# Side-chain swaps in a minibinder against UPF0102 protein H0V19_06095

The target is UPF0102 protein H0V19_06095, from Actinomycetota.

Target sequence: MTSTTNRLGRAGEELAARHLERAGYTIVARNWRVTLEGLRGELDIVARDGDALVFCEVKTRRGATLGDEPLAAVTGSKQRQLRRLVGLYLAREGAGAAEVRFDVVGVSWPAGGGAADLVHLRGAF

Starting binder sequence: VSERGRVRVRVPEEEIVEAALAFARRALEELLSRGVPPREAVREIREAFHELVGILKEKFPEYHREFERMLRAALRR

All structures here are predictions, and every outcome is computed from those modelled interfaces rather than measured.

1. What happens with V7A, in the binder's strand? The variant ranks about level with the parent, the best design so far, which here is the starting binder. Val7 and Ala7 both make a backbone hydrogen bond with the target's His120. Main-chain pairing needs no particular side chain, which may be why trimming this one matters so little. The parent keeps Val7.

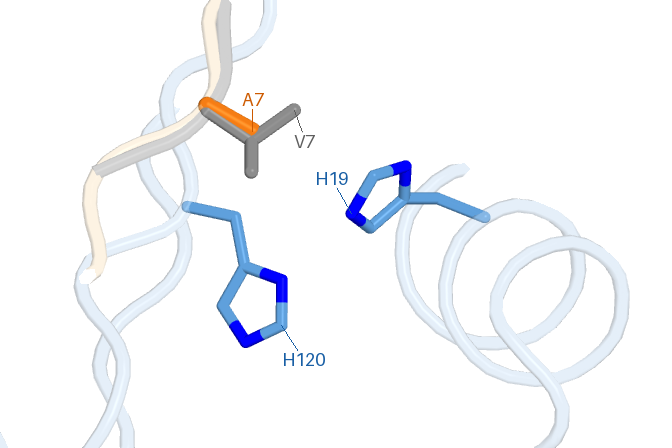
V7A near the target's His19 and His120, with the old side chain in gray, the new one in orange and target residues in blue. In every panel, a dashed line is a polar contact in that particular model; a bond that most other predictions lack is treated as absent in the text.

2. How does V11L, farther along the strand, compare? It ranks about the same and is not carried forward. Like valine, Leu11 lies against the target's Leu15, Ala116 and Leu118 and pairs with the backbone of Ala116. The binder's Ile16 also gains contact with target Leu15. This nonpolar patch appears to accept a larger side chain without rewarding it.

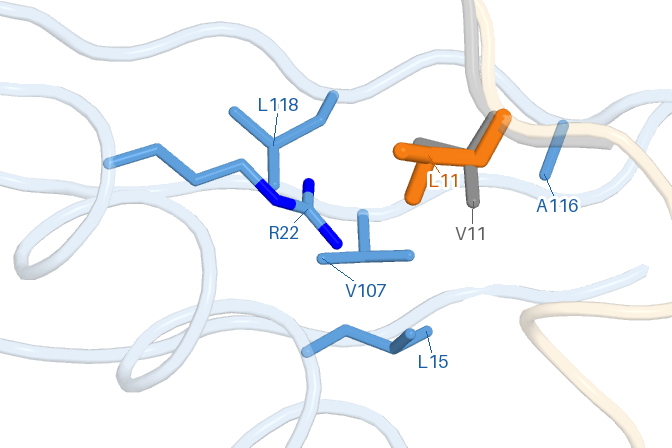
V11L among target residues Leu15, Val107, Ala116 and Leu118.

3. Does V1M, in the binder's N-terminal loop, alter the ranking? The design holds roughly its place, and the parent stays. Val1 rests on the target's Leu121 and Ala124, whereas Met1 finds no lasting partner, and the binder's Val11 loses touch with target Leu118. These contacts seem dispensable.

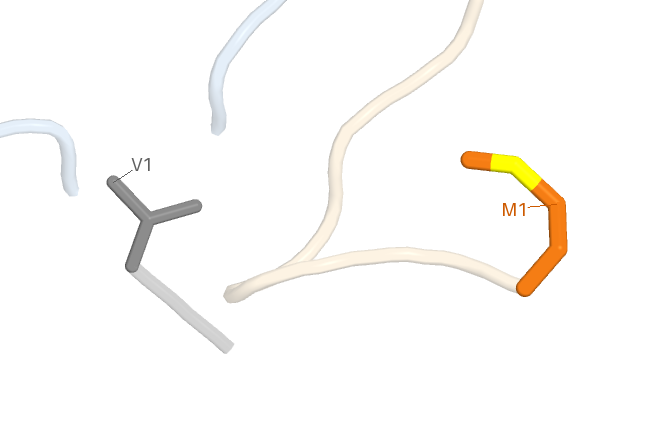
V1M, with the old binder overlaid on the new pose and no target residue near enough to draw.

4. What follows from R6K, in the strand? The variant performs on a par with the parent in silico, so Arg6 remains. Lysine lies against the target's Val119 and Leu121 as arginine does, although binder Val11 loses its contact with target Leu118. Both side chains offer a long carbon stem and a positive tip, which plausibly makes them interchangeable here.

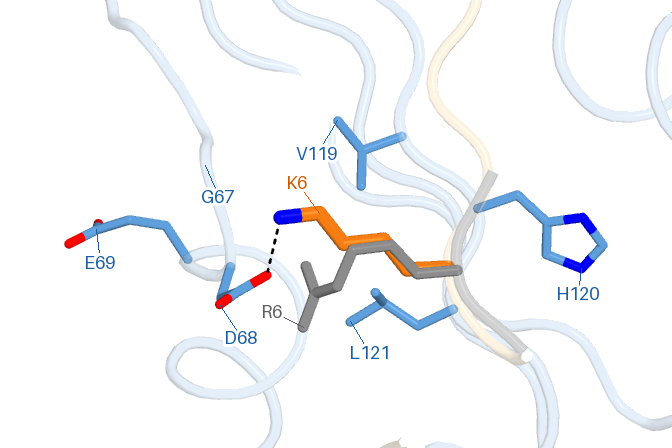
R6K beside the target's Asp68, Val119 and Leu121.

5. Where does the strand swap R10Q leave the design? It ranks much as before, and the swap is set aside. Arg10 touches the target's Ala115 and forms a salt bridge with its Asp117, while Gln10 offers only a hydrogen bond to Asp117. A neutral polar partner for this acid appears to serve as well as a charged one.

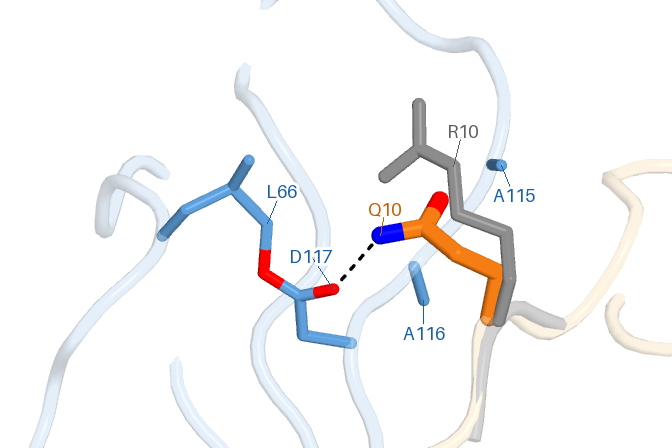
R10Q with target residues Ala115, Ala116 and Asp117.

6. How does R26F, in the binder's first helix, fare? It ranks lower, and the parent keeps Arg26. The arginine forms a salt bridge with the target's Glu14, despite sitting near the like charge of target Arg30. Phe26 makes no stable contact with the target. The ion pair is probably worth more than any relief from that repulsion, and an aromatic ring cannot replace it.

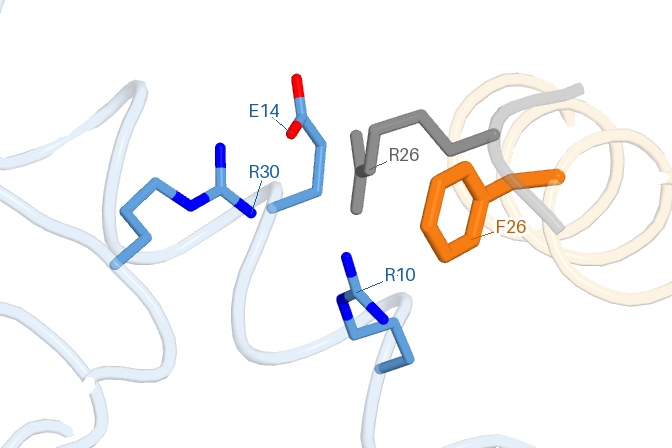
R26F near the target's Arg10, Glu14 and Arg30.

7. What is the effect of E15W, early in the first helix? The variant underperforms the parent by a wide margin in silico and is dropped. The binder's Glu15 leans on target Leu15 and pairs its charge with target Arg22. With tryptophan, the complex cannot be modelled reliably, so its contacts are unknown. Loss of the salt bridge, the bulk of the ring or both could be responsible.

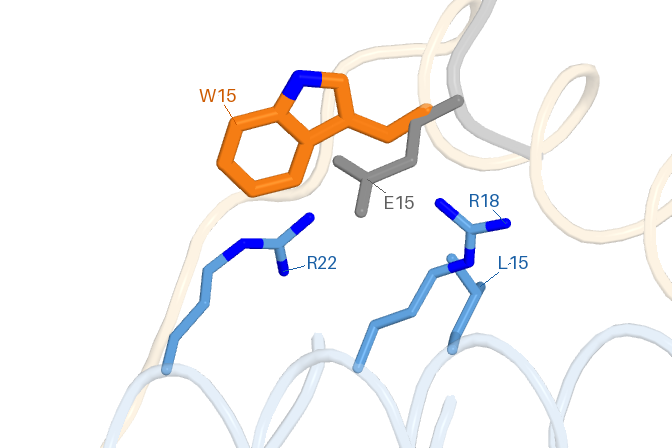
E15W alongside target residues Leu15, Arg18 and Arg22.

8. Does R10L, back in the strand, make a difference? The ranking is essentially unchanged, as is the parent. Leu10 keeps the contact with the target's Ala115 but gives up the salt bridge to its Asp117, which the binder's Arg8 now takes over. That may compensate, and together with round 5 it suggests that position 10 need not be charged.

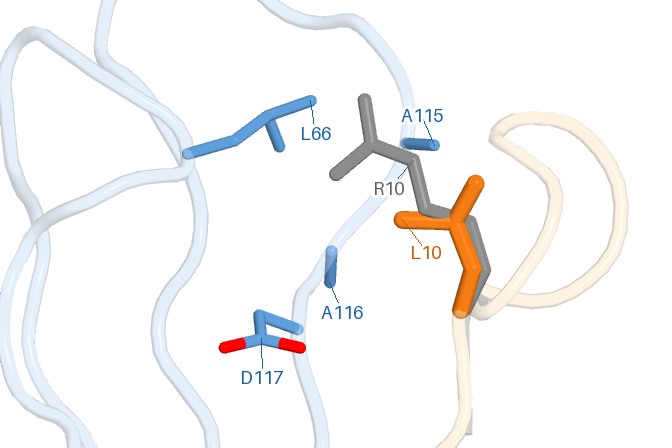
R10L next to the target's Leu66, Ala115 and Asp117.

9. What comes of F23L, in the middle of the first helix? It ranks alongside the parent and is not retained. Phe23 lies against the target's Arg10, and Leu23 reaches both that residue and target Ala11. An aliphatic side chain seems to cover this part of the target's helix about as well as an aromatic one.

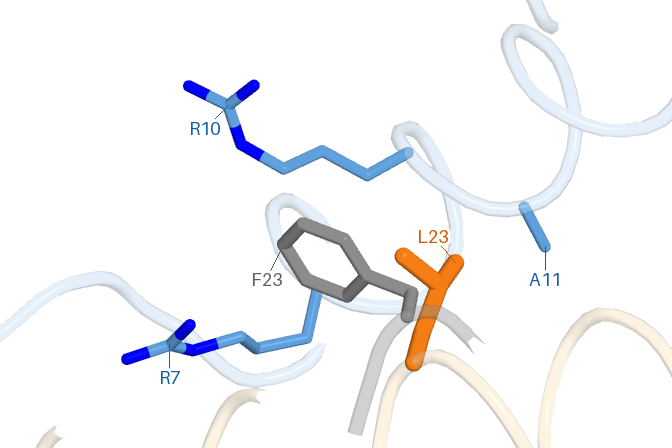
F23L with the target's Arg7, Arg10 and Ala11.

10. How does the design respond to E13Q, near the start of the first helix? It ranks lower, so Glu13 stays. The glutamate sits against Gly113 and Gly114 in a target loop and hydrogen bonds to the backbone of Gly114. The glutamine variant has no dependable predicted placement. Since the two side chains are similar in size, the charge or hydrogen-bonding pattern of the carboxylate may be what matters.

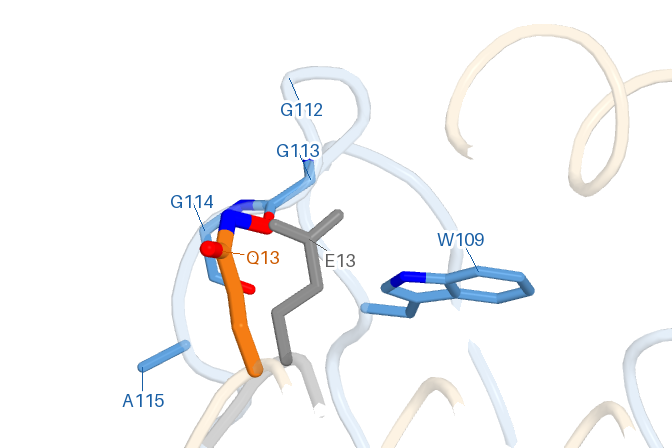
E13Q by target Trp109 and the loop from Gly112 to Ala115.

11. What does A19R do in the first helix? It underperforms in silico, and the parent retains Ala19. The alanine's methyl group fits against Glu14 and Leu15 on the target's helix. With arginine, the prediction settles on no trustworthy arrangement. A long, charged side chain may be hard to accommodate where the two helices come so close.

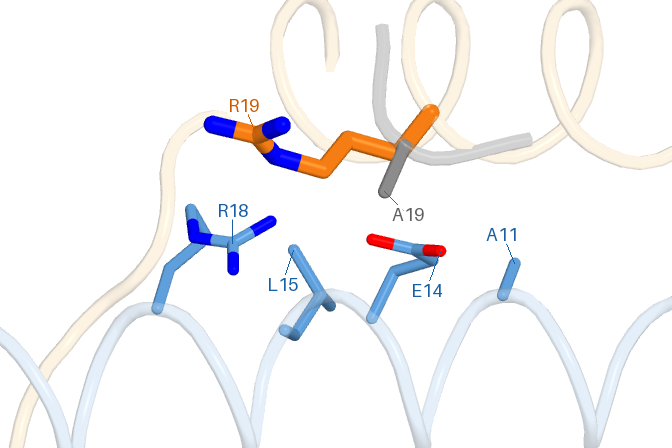
A19R amid target residues Ala11, Glu14, Leu15 and Arg18.

12. Where does I16V, also in the first helix, place? It ranks higher and becomes the new parent. Val16 keeps isoleucine's contacts with the target's Trp109 and Ala116 and adds target Leu15. Elsewhere, binder Glu51 gains a hydrogen bond to the backbone of target Gly112, binder Ile55 settles against that glycine, and binder Val11 leaves target Leu15 and Leu118. The smaller side chain may let the binder sit differently against the target's loop.

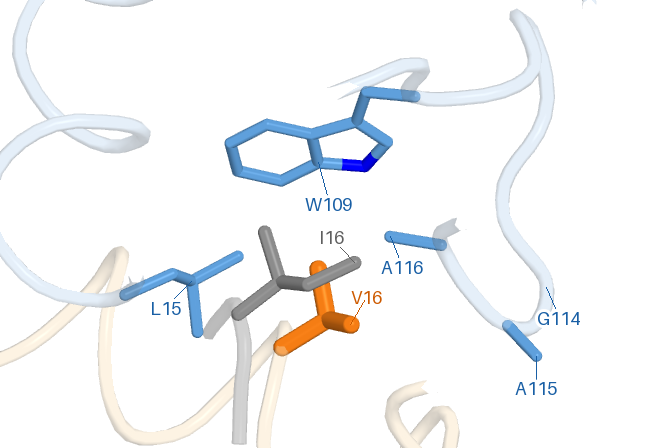
I16V with target residues Leu15, Trp109 and Ala116.

13. On this parent, what does the strand swap V11I bring? The two designs rank about equally, and Val11 stays. Valine here touches only the target's Ala116 and pairs with its backbone. Ile11 does the same and restores contact with target Leu15 and Leu118. As in round 2, extra nonpolar bulk at this position yields no clear predicted benefit.

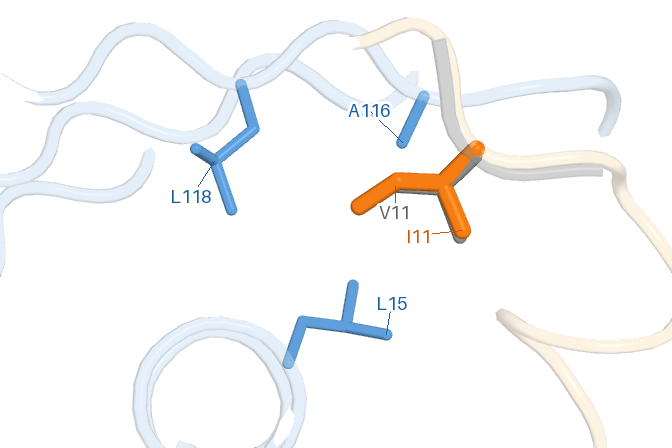
V11I beside the target's Leu15, Ala116 and Leu118.

14. How does R26P, in the first helix, turn out? It ranks lower than the parent and is discarded. Pro26 has no persistent target contact, so the salt bridge from Arg26 to the target's Glu14 disappears. Proline may also strain the helix, but the loss shared with phenylalanine in round 6 points to the missing ion pair as the simpler explanation.

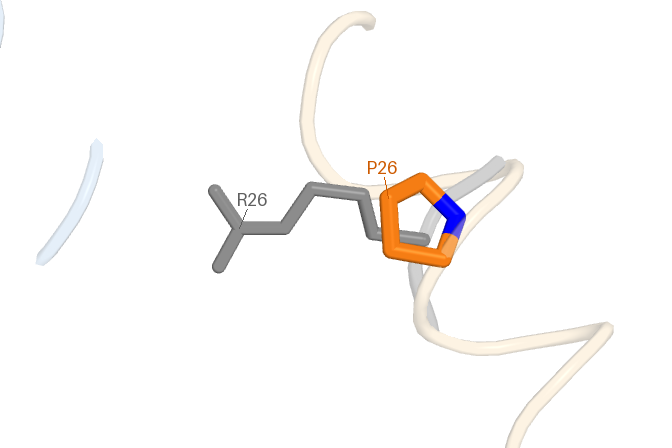
R26P, with the old binder superimposed on the new pose and no target residue within drawing range.

15. Does V7T, in the strand, move the design? It stays about even with the parent, which keeps Val7. Threonine preserves valine's branched shape and its backbone hydrogen bond with the target's His120. With alanine also tolerated, this position seems to contribute mainly through its main chain.

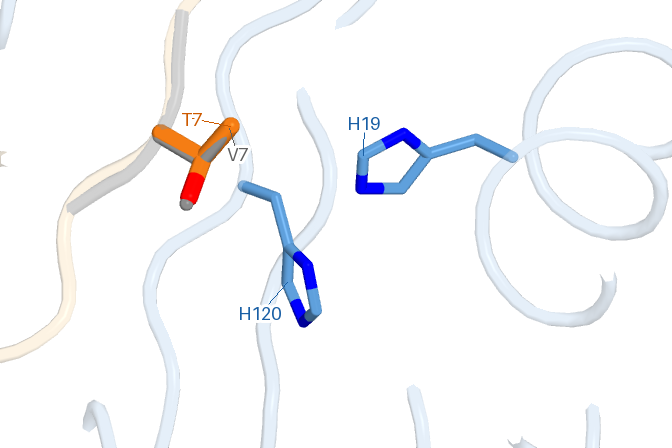
V7T near target residues His19 and His120.

16. What results from L31Y, late in the first helix? There is no appreciable change in rank, and the swap is left behind. Neither Leu31 nor Tyr31 makes a consistent contact with the target. The added ring and hydroxyl presumably have little to act on at the interface.

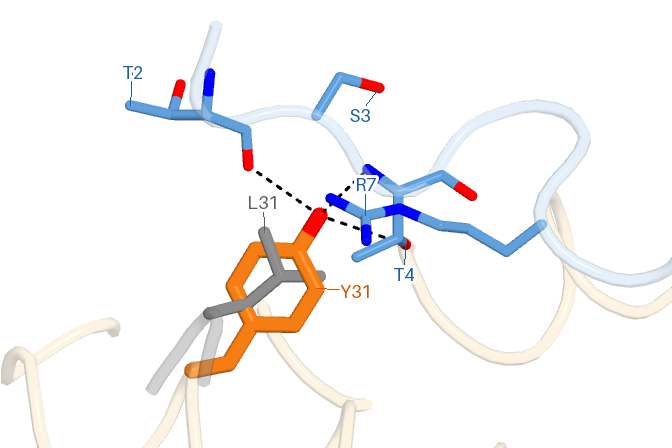
L31Y with the target's Thr2, Ser3, Thr4 and Arg7.

17. How does F23L fare now that the first helix carries Val16? It again ranks about the same, so Phe23 remains. In this parent the phenylalanine touches the target's Arg7, Arg10 and Ala11, and leucine meets the same residues. The agreement with round 9 suggests that nonpolar coverage is enough here, with or without a ring.

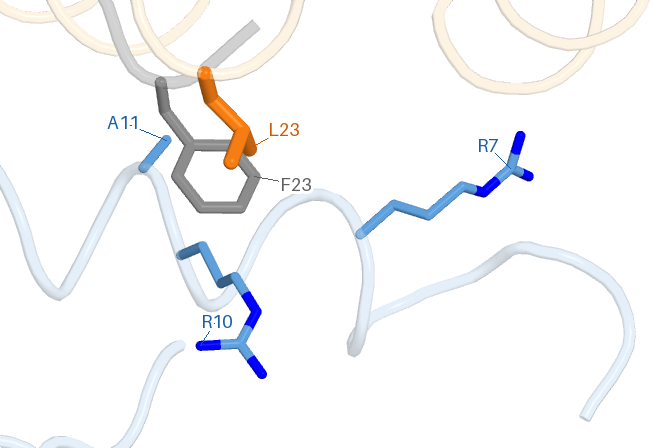
F23L shown against target residues Arg7, Arg10 and Ala11.

18. What happens with E51A, in the binder's second helix? The variant outperforms the parent by a large margin in silico and replaces it. Glu51 forms a salt bridge with target Arg62 and a hydrogen bond to the backbone of target Gly112, while Ala51 only grazes Arg62. Binder Val11 regains target Leu15, and binder Glu13 and Val16 both reach target Ala115. Meanwhile Glu13 loses its hydrogen bond to target Gly114, Val16 leaves target Leu15, and binder Ala19 leaves target Glu14. These exchanges do not readily explain so large a gain. Possibly the glutamate crowds the interface, or costs more to strip of water than its bonds repay.

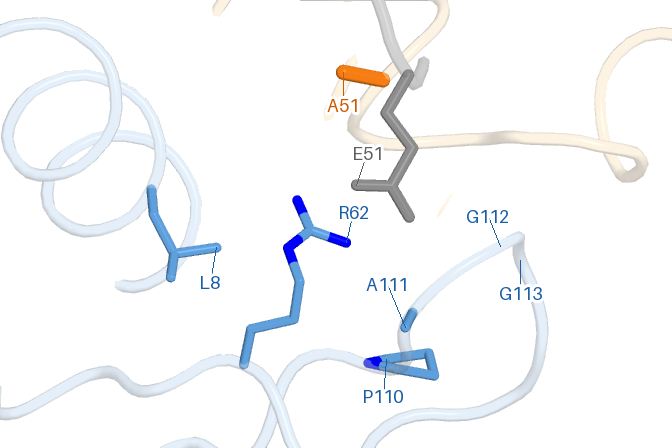
E51A among the target's Leu8, Arg62, Pro110 and Gly112.

19. What is the outcome of R6F, in the strand? It ranks far lower, and Arg6 is kept. In this parent the arginine touches the target's Leu121 and Asp68 and forms a salt bridge with the latter. Phe6 instead lies against target Pro70, Val119 and Leu121, and binder Val11 loses target Leu15. The new nonpolar contacts apparently cannot replace the ion pair. Lysine's tolerance in round 4 fits a preference for positive charge, though that parent lacks this salt bridge.

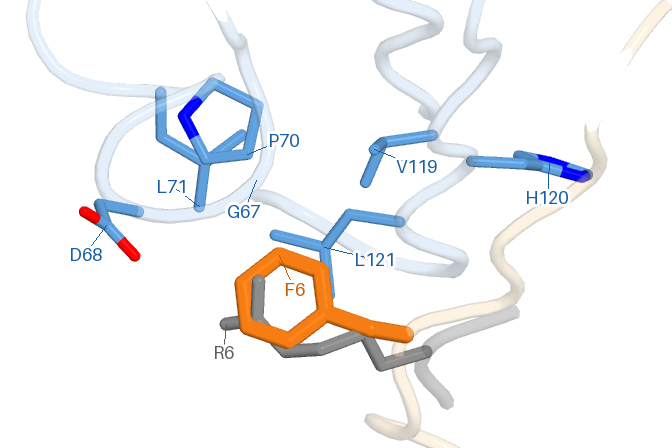
R6F with target residues Asp68, Pro70, Val119 and Leu121.

The best design overall is I16V/E51A, which ranks far higher than the starting binder and has a confidently predicted interface.

Final binder sequence: VSERGRVRVRVPEEEVVEAALAFARRALEELLSRGVPPREAVREIREAFHALVGILKEKFPEYHREFERMLRAALRR

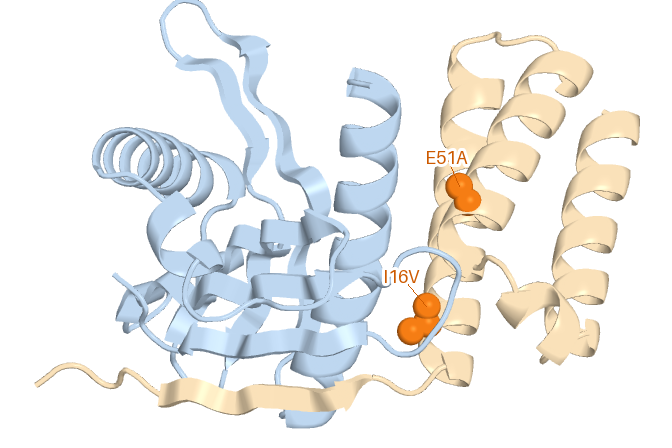
The whole final complex, with the target in pale blue, the binder in pale orange and the side chains changed by I16V/E51A as orange spheres.

The predictions favor a binder that lays a strand along the target's own, with binder Gly5, Val7, Val9 and Val11 pairing through the backbone with target Arg122, His120, Leu118 and Ala116. Side chains have some freedom here: position 7 accepts alanine or threonine, position 10 glutamine or leucine, and position 11 leucine or isoleucine. None of these ranks clearly higher, even when it adds contacts.

On the binder's helices, the models favor compact side chains: valine at 16 against target Trp109 and Ala116, alanine at 19 against target Leu15, and alanine rather than glutamate at 51. Either phenylalanine or leucine suits position 23. Binder Leu52, Ile55 and Leu56 also meet the target around Trp109 and the following glycine-rich loop, though no swap tests them.

Around this core, the predictions favor positive side chains at binder positions 6 and 26, facing target Asp68 and Glu14, and glutamates at 13 and 15, facing the target's Gly114 loop and Arg22. They argue against aromatic replacements at 6, 15 or 26, proline at 26, glutamine at 13 and arginine at 19. A modelled salt bridge alone is not a reason to keep a residue, since the one at position 10 is dispensable and the design ranks far higher with alanine in place of the one at 51.